User: What chemical problem does this site on a bacterial C_GCAxxG_C_C family protein pose for a 90-residue minibinder?

Target sequence: MNRVEKTVDLHRNGGLSCSQAIVTAYGESYGMDPEMTKMLGRPWAGGIGHQALTCGYLTGAALVLALALNNKDEGKSRRDLDKAIRILFSRFKERHGGATMCKELLGADLTTEEGLKKILEEKLVAKYCHSEDGIGRDVAGILEELI

Starting binder: MKEKLKELKKELRKKRGKPFKFKINDDVFVKVKNAKFDDDDEDDDDVPGIVKLVLIRGGDDEDDEDAQVVSVEANSIKDALDMVENFALL

Predicted starting complex, target first:
């Protein structure tokens, strides 16, 4: 199972949130312990602490880019990371009509009871996030192009 | 999570519609308010029925002012387990 497939599988079947799934799937390549990647990925779930803001796949991918582009030349590391994150978001936005927030991508706001009820009853996470052609596969695919 | 969902499934059948609270993990609780199923086949979680759930994050009761709470109605045991799983993964 490659890292793209593992990202989706960890979210769909592995009991991890979106951000935890992508950081865990890629963090192994950089010697990260799974308990560490679960911890570091947790705050980004539900669009940053369940605020329905920036998609947890995107914020988790930014953490992966930090690991992948780390360099002892701190100036180069900062420039490479900033550039990669800009490209990640640019490519993602192009595929998703400019949307980056969980509530925009799902078409429902998990911070409201009505929105959360819709997400659960219409199975929007399965439909949009960890589906075969969903957001998780898109973001992990972009990561493979950048690292 | 897979093992917890199997446990919840067993409790749903054992309780036969009586209300109960169930811990999924340190952050997520489920309150089953009512459950009625069309048959008693323990191997089939597609059994049509109604399961009324209260899903709770950040507390162990729906009255906790700091908790995120949502009430949902599932149309089968499978649908109920799916809703619980998706809530926990958000």
């Amino acid at each position: 199972m490659n890292r793209v497939e593992k990202t989706v599988d960890l979210h769909r079947n592995g009991g991890l949130s979106c951000s935890q799934a992508i950081v865990t799937a890629y963090g192994e390549s950089y010697g990260m312990d799974p308990e560490m990647t679960k911890m570091l990925g947790r705050p980004w779930a539900g669009g940053i602490g369940h605020q329905a803001l920036t998609c947890g796949y995107l914020t988790g991918a930014a953490l992966v880019l930090a690991l992948a582009l780390n360099n002892k030349d701190e100036g180069k590391s900062r420039r490479d990371l900033d550039k990669a994150i800009r490209i990640l978001f640019s490519r993602f936005k192009e595929r998703h009509g400019g949307a980056t927030m969980c509530k925009e991508l799902l078409g429902a706001d998990l911070t409201t009871e009505e929105g959360l009820k819709k997400i659960l009853e219409e199975k929007l996470v399965a439909k949009y996030c960890h589906s075969e052609d969903g957001i998780g596969r898109d973001v992990a695919g972009i990561l493979e192009e950048l690292i | 999570m897979k093992e917890k969902l199997k446990e919840l499934k067993k409790e749903l059948r054992k309780k036969r519609g009586k209300p109960f609270k169930f811990k999924i993990n340190d952050d997520v609780f489920v309150k089953v308010k009512n459950a009625k199923f069309d048959d008693d086949d323990e191997d089939d979680d597609d059994v049509p029925g109604i399961v009324k759930l209260v899903l709770i994050r950040g507390g162990d009761d729906e009255d906790d002012e700091d908790a995120q709470v949502v009430s949902v109605e599932a149309n089968s045991i499978k649908d109920a387990l799916d809703m619980v799983e998706n809530f926990a993964l958000l």

Expert: The site mixes greasy and charged groups. The target's Leu116 and Leu120 lie on a helix among Glu113, Lys117 and Glu121, with Lys123, Val125 and loops bearing Gly15 and His50 nearby. A binder has to cover hydrocarbon without stranding polar groups away from water. All structures and rankings here are computed, and none has been tested by experiment. Each mutant is compared with the parent, the best binder so far.

User: What does V72Y do in the binder's fourth strand?

Expert: It is predicted to be deleterious. Val72 rests against the target's Lys117 and Leu120, whereas tyrosine meets Glu121 instead. The binder's Asp79 also loses its salt bridge to the target's Lys123. The ring may be too large for this spot.

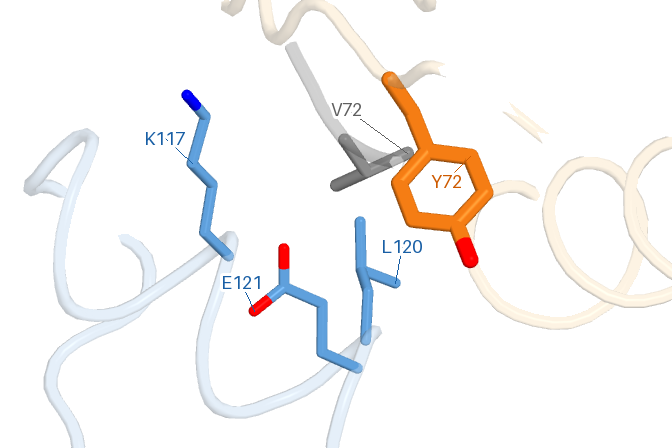
V72Y beside the target's Lys117, Leu120 and Glu121, with the old side chain gray, the new one orange and target residues blue. Here and below, any dashes link polar atoms that lie close in one sampled model; a bond that most other predictions lack is treated as absent in the text.

User: And R57K, in the third strand?

Expert: This mutant ranks higher and becomes the parent. Arg57 lies against the target's His50, while lysine has no lasting partner. The binder's Leu89 and Leu90 lose contacts too, so the interface offers no clear explanation for the gain.

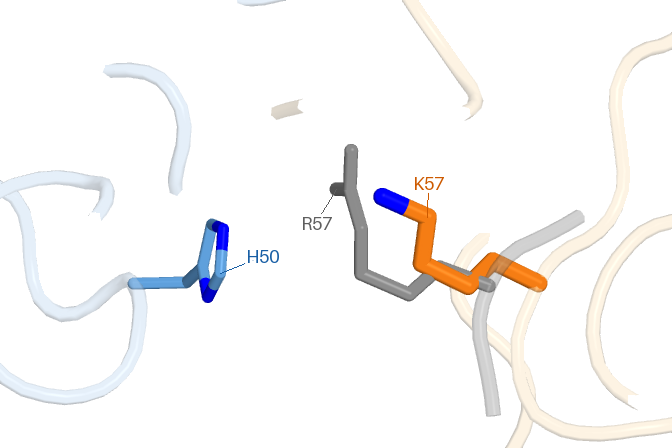
R57K beside the target's His50.

User: What about E85Q, in the second helix?

Expert: The swap is predicted to be neutral and is not kept. Neither side chain holds on to the target, so the charge probably matters little in this pose.

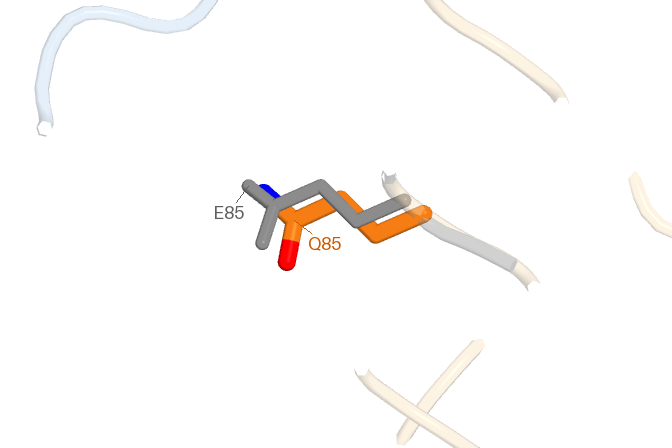
E85Q, with no target residue close enough to draw.

User: How do V70H, D82E, F87L and L89I fare together?

Expert: They rank far lower, and the pose shifts. Of Val70's target partners, Glu113, Leu116 and Lys117, histidine keeps only Leu116. Leu87 merely grazes the target's Leu120, where phenylalanine covered both leucines, and the binder's Ser71 loses its backbone hydrogen bonds. Glu82 gains a salt bridge and Ile89 spreads over more surface, but that apparently cannot offset a looser hold on the target helix.

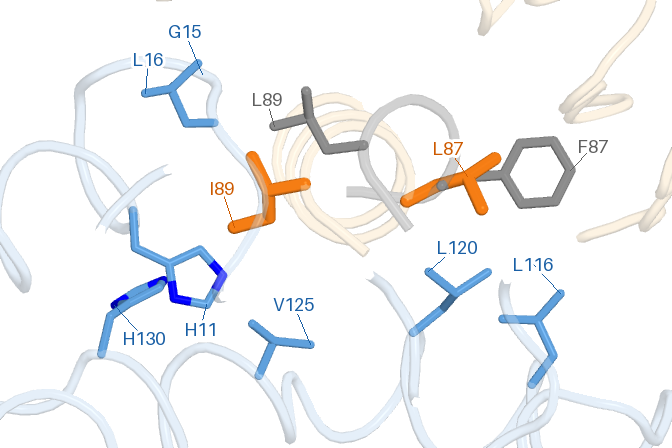
L89I and F87L near the target's His11, Gly15, Leu16, Leu116, Leu120 and Val125.

User: What happens with Q68I, V72Y, N86L and L90N?

Expert: The combination is predicted to be severely damaging. No reliable pose emerges, so there are no new contacts to read. In the parent, Gln68 and Leu90 hydrogen-bond to the target's Leu110 and His50, respectively. V72Y is already unfavorable alone, but blame cannot be apportioned here.

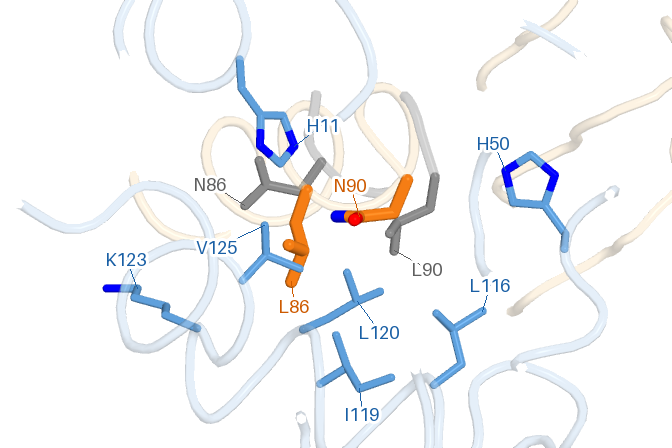
L90N and N86L near the target's His50, Leu120, Lys123 and Val125.

User: And V70I alone?

Expert: It ranks much lower. Isoleucine keeps valine's contacts with the target's Glu113 and Lys117 but loses Leu116. Hydrogen bonds from the binder's Gln68 and Ser71 disappear as well, suggesting that in this pose the extra carbon pushes the strand out of place.

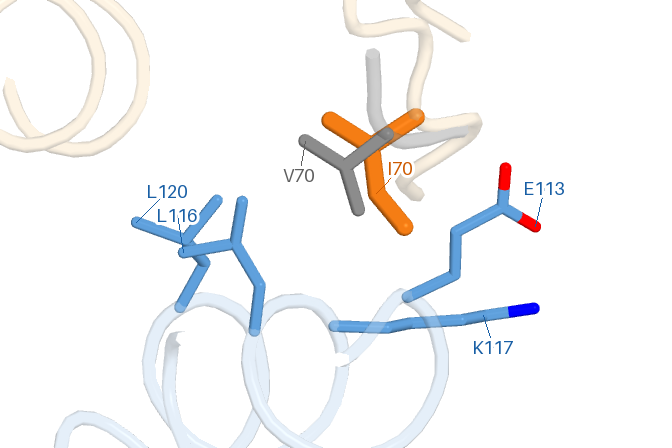
V70I against the target's Glu113, Leu116, Lys117 and Leu120.

User: What about D27E, Q68L, V70I and L89A?

Expert: This set is predicted to be beneficial and becomes the parent. The pose shifts, and Ile70 now touches the target's Glu113, Leu116 and Lys117. Glu27, longer than the unengaged aspartate, forms a salt bridge with the target's Arg42. Leu68 gives up glutamine's hydrogen bond but stays against the target's Leu116.

The backbone of Ala89 bonds to the target's His11, and the binder's Met1 settles against the target's Asn13 with a backbone hydrogen bond. No single swap earns the credit, but the fit of Ile70 evidently depends on its surroundings.

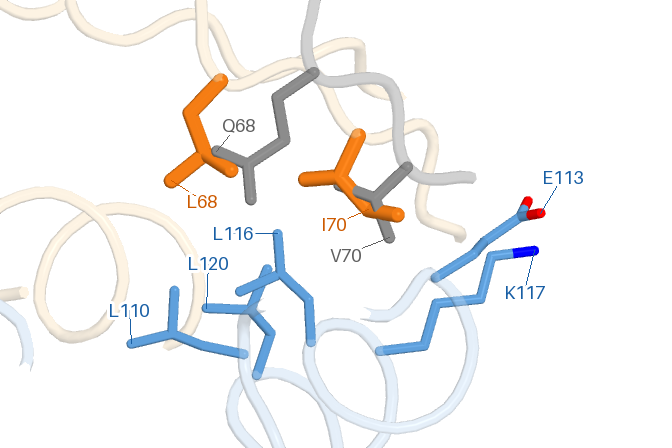
V70I and Q68L near the target's Leu110, Glu113, Leu116 and Lys117.

User: How does the new parent take I70K, M83F, E85Q and F87W?

Expert: The mutant ranks lower. Lys70 forms a salt bridge with the target's Glu113, Phe83 keeps methionine's partners, Gln85 bonds to the backbone of the target's Arg12, and Trp87 reaches both target leucines. However, the binder loses Met1's backbone bond and Asp79's salt bridge. The bulkier side chains may win local contacts at the expense of the overall fit.

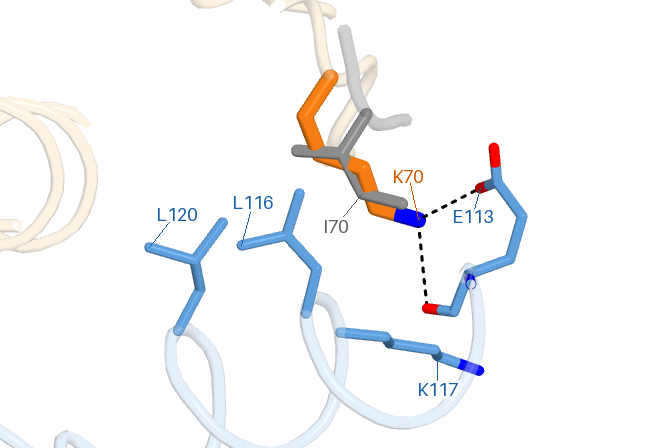
I70K beside the target's Glu113, Leu116, Lys117 and Leu120.

User: And K2R, K57R, E85Q and N86Q?

Expert: Together they are predicted to be tolerated, with no real gain, so the parent stays. Asn86 hydrogen-bonds to the backbone of the target's Val125 and Ala126; glutamine does the same and adds Leu124, consistent with either amide serving here. Arg57 meets the target's His50 and Gln85 bonds to its Arg12, while Arg2, like the lysine, only brushes its Asn13.

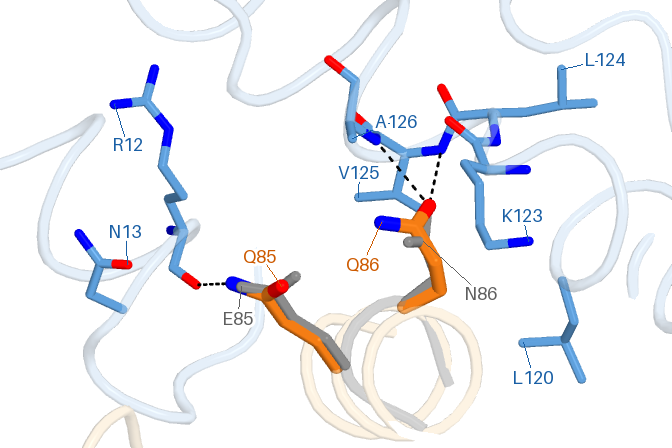
N86Q and E85Q near the target's Arg12, Leu124, Val125 and Ala126.

User: What do K57R, G59S, I70V and D79E do?

Expert: They are predicted to be deleterious. Val70 falls short of the target's Glu113, and Glu79 loses aspartate's salt bridge to the target's Lys123, although the binder's Asp82 picks it up. Arg57 hydrogen-bonds to the target's His50, and position 59 remains unengaged. The losses at 70 and 79 are plausible causes, though neither is isolated.

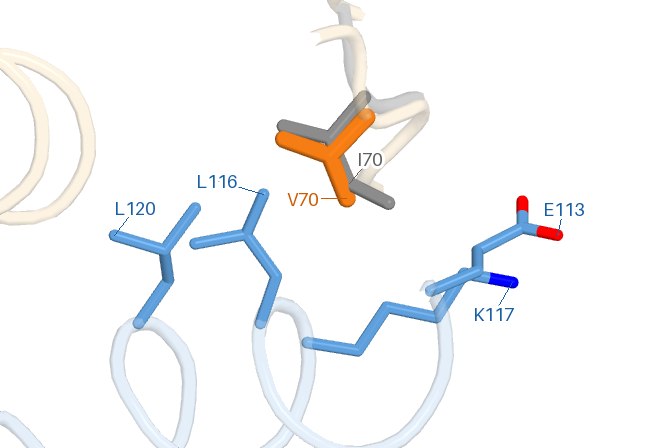
I70V beside the target's Glu113, Leu116, Lys117 and Leu120.

User: What about F37L, K57R and L68I?

Expert: This mutant ranks higher and is carried forward as the parent. Ile68 trades the target's Leu116 for His50, which Arg57 also leans on where lysine hardly reached. Position 37 has no steady target contact either way. The binder's Val72 and Met83 gain contacts with the target's Leu120 and Lys123, respectively. Closer packing around His50 may help, but K57R also appears in neutral and lower-ranked mutants, so arginine cannot be credited alone.

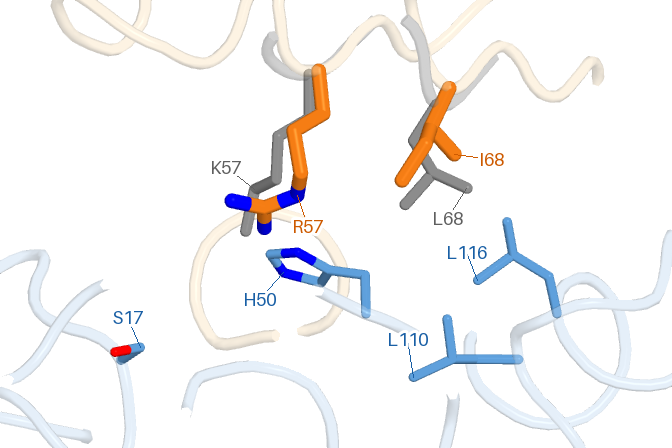
L68I and K57R near the target's Ser17, His50, Leu110 and Leu116.

User: How about D82Q, N86L, F87W and A89T?

Expert: These are predicted to be strongly damaging. Leu86 still touches the target's Lys123 and Val125, but it has no amide to hydrogen-bond with the backbone of Leu124 through Ala126. Thr89 exchanges alanine's bond to the target's His11 for contact with Gly15 and Leu16, and the binder's Met1 leaves the target's Asn13. Gln82 and Trp87 keep the old partners, so the lost hydrogen bonds are the likelier cost.

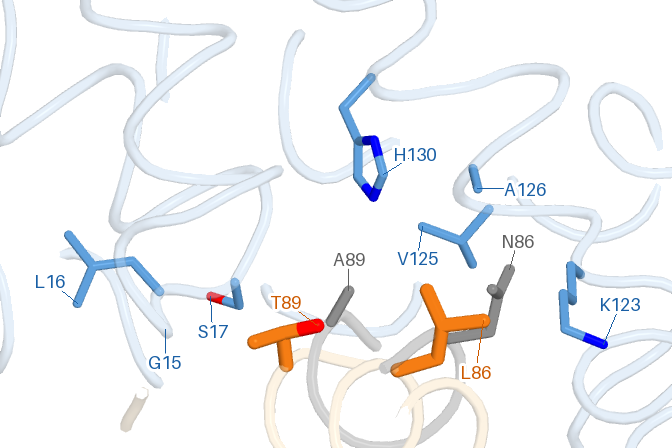
N86L and A89T near the target's Gly15, Leu16, Lys123, Val125 and Ala126.

User: And A89R by itself?

Expert: It ranks lower. Arginine retains the bond to the target's His11 and adds bonds to the backbone of His11 and Arg12. Meanwhile, the binder's Met1 loses the target's Asn13, and its Leu90 loses a backbone bond to the target's Gly46. A long side chain here seems to crowd out neighboring contacts.

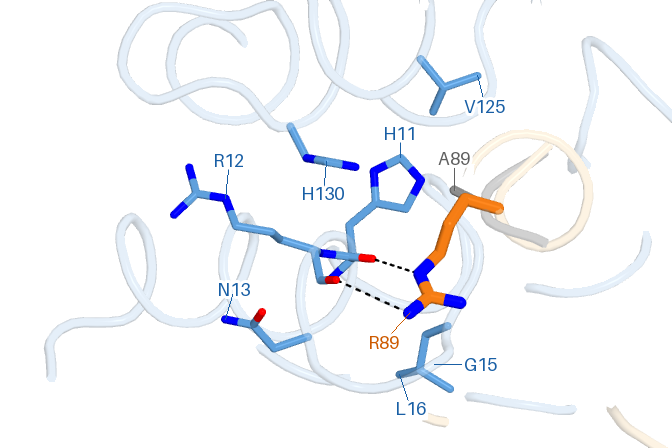
A89R near the target's His11, Arg12, Asn13 and Gly15.

User: What follows from M1E, R57L, I70E and M83V?

Expert: A far lower ranking. Glu70 puts a negative charge next to the target's Glu113, where repulsion is expected. Glu1 loses methionine's hold on the target's Asn13, and the shorter Val83 keeps the target's Leu120 but misses Glu121 and Lys123. Leu57 still touches the target's His50. Asp79's salt bridge also breaks, so several faults may add up.

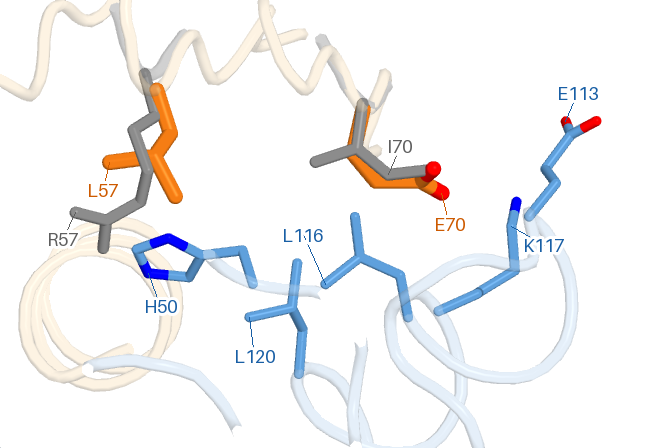
I70E and R57L near the target's His50, Glu113, Leu116 and Lys117.

User: What does N86S do?

Expert: It is predicted to be deleterious. Serine only skims the target's Leu120 and Val125 and makes none of asparagine's bonds to the backbone of Leu124 through Ala126. The binder's Met1 also lets go of the target's Asn13. Since glutamine preserves those backbone bonds and leucine does not, the position appears to need both polarity and reach.

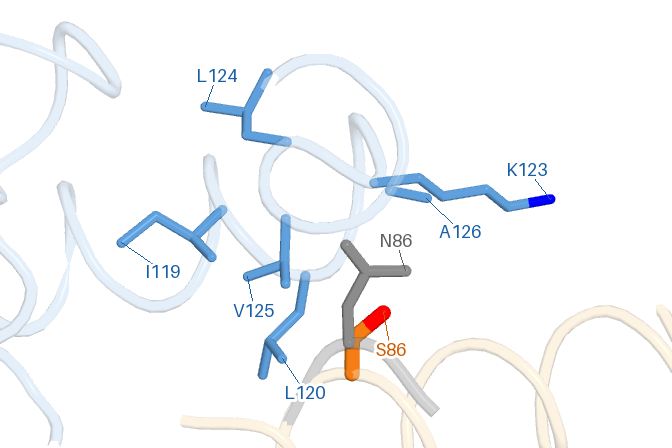
N86S near the target's Leu120, Leu124, Val125 and Ala126.

User: And I70L?

Expert: This swap is predicted to be highly damaging. Leucine keeps the target's Leu116 and Lys117 but moves from Glu113 toward Leu120, which the binder's Val72 then loses. The binder's Glu85 also loses a hydrogen bond to the target's His130. The side chains are isomers, so the branch point is probably what matters.

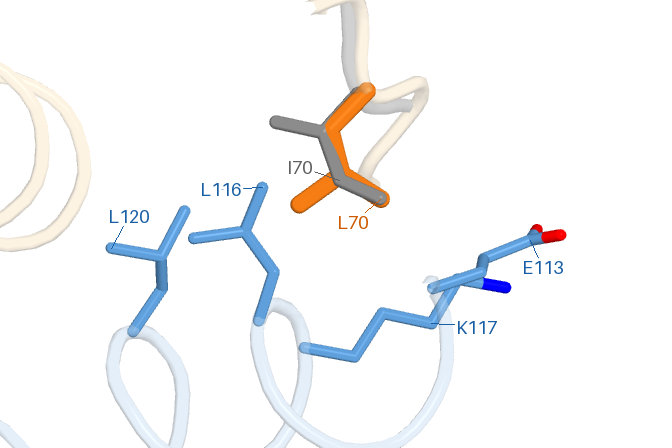
I70L beside the target's Glu113, Leu116, Lys117 and Leu120.

User: Which design comes out best overall?

Expert: The current parent, which ranks far higher than the start and has a confidently predicted interface. It carries D27E, F37L, Q68I, V70I and L89A, with Arg57 restored.

Final binder: MKEKLKELKKELRKKRGKPFKFKINDEVFVKVKNAKLDDDDEDDDDVPGIVKLVLIRGGDDEDDEDAIVISVEANSIKDALDMVENFAAL

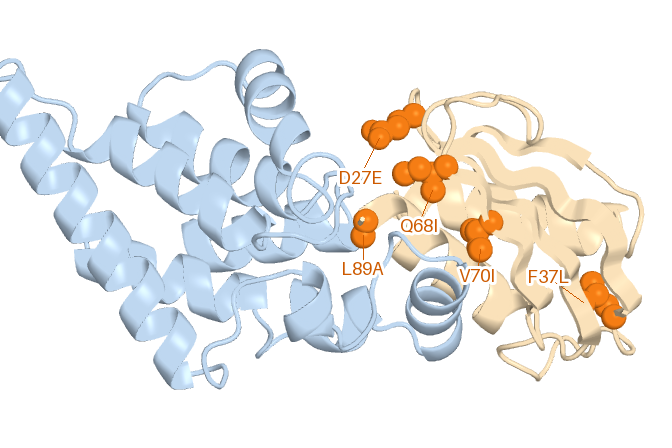
The final complex, with the target pale blue, the binder pale orange and side chains that differ from the start as orange spheres.

User: What does this target want from a binder?

Expert: The predictions favor a closely fitted hydrophobic patch, with the binder's Ile70, Val72, Met83 and Phe87 covering the target helix around Leu116 and Leu120. Position 70 appears to need a beta-branched side chain matched to the pose: valine in the early one, isoleucine in the later one. The binder's Arg57 and Ile68 lie against the target's His50, though arginine's value depends on context.

Around that patch, the predictions favor an amide at binder position 86 for the target's Leu124 to Ala126 backbone, and alanine at 89, which seems to leave Met1 and Leu90 room for their backbone bonds. The binder's Asp79 pairs with the target's Lys123, and its Glu27 with Arg42.

They disfavor tyrosine at 72, leucine at 70, serine at 86 and arginine at 89. Less certainly, they argue against an acid beside the target's Glu113 and against any swap that buys a new contact by disturbing the backbone hydrogen bonds around it.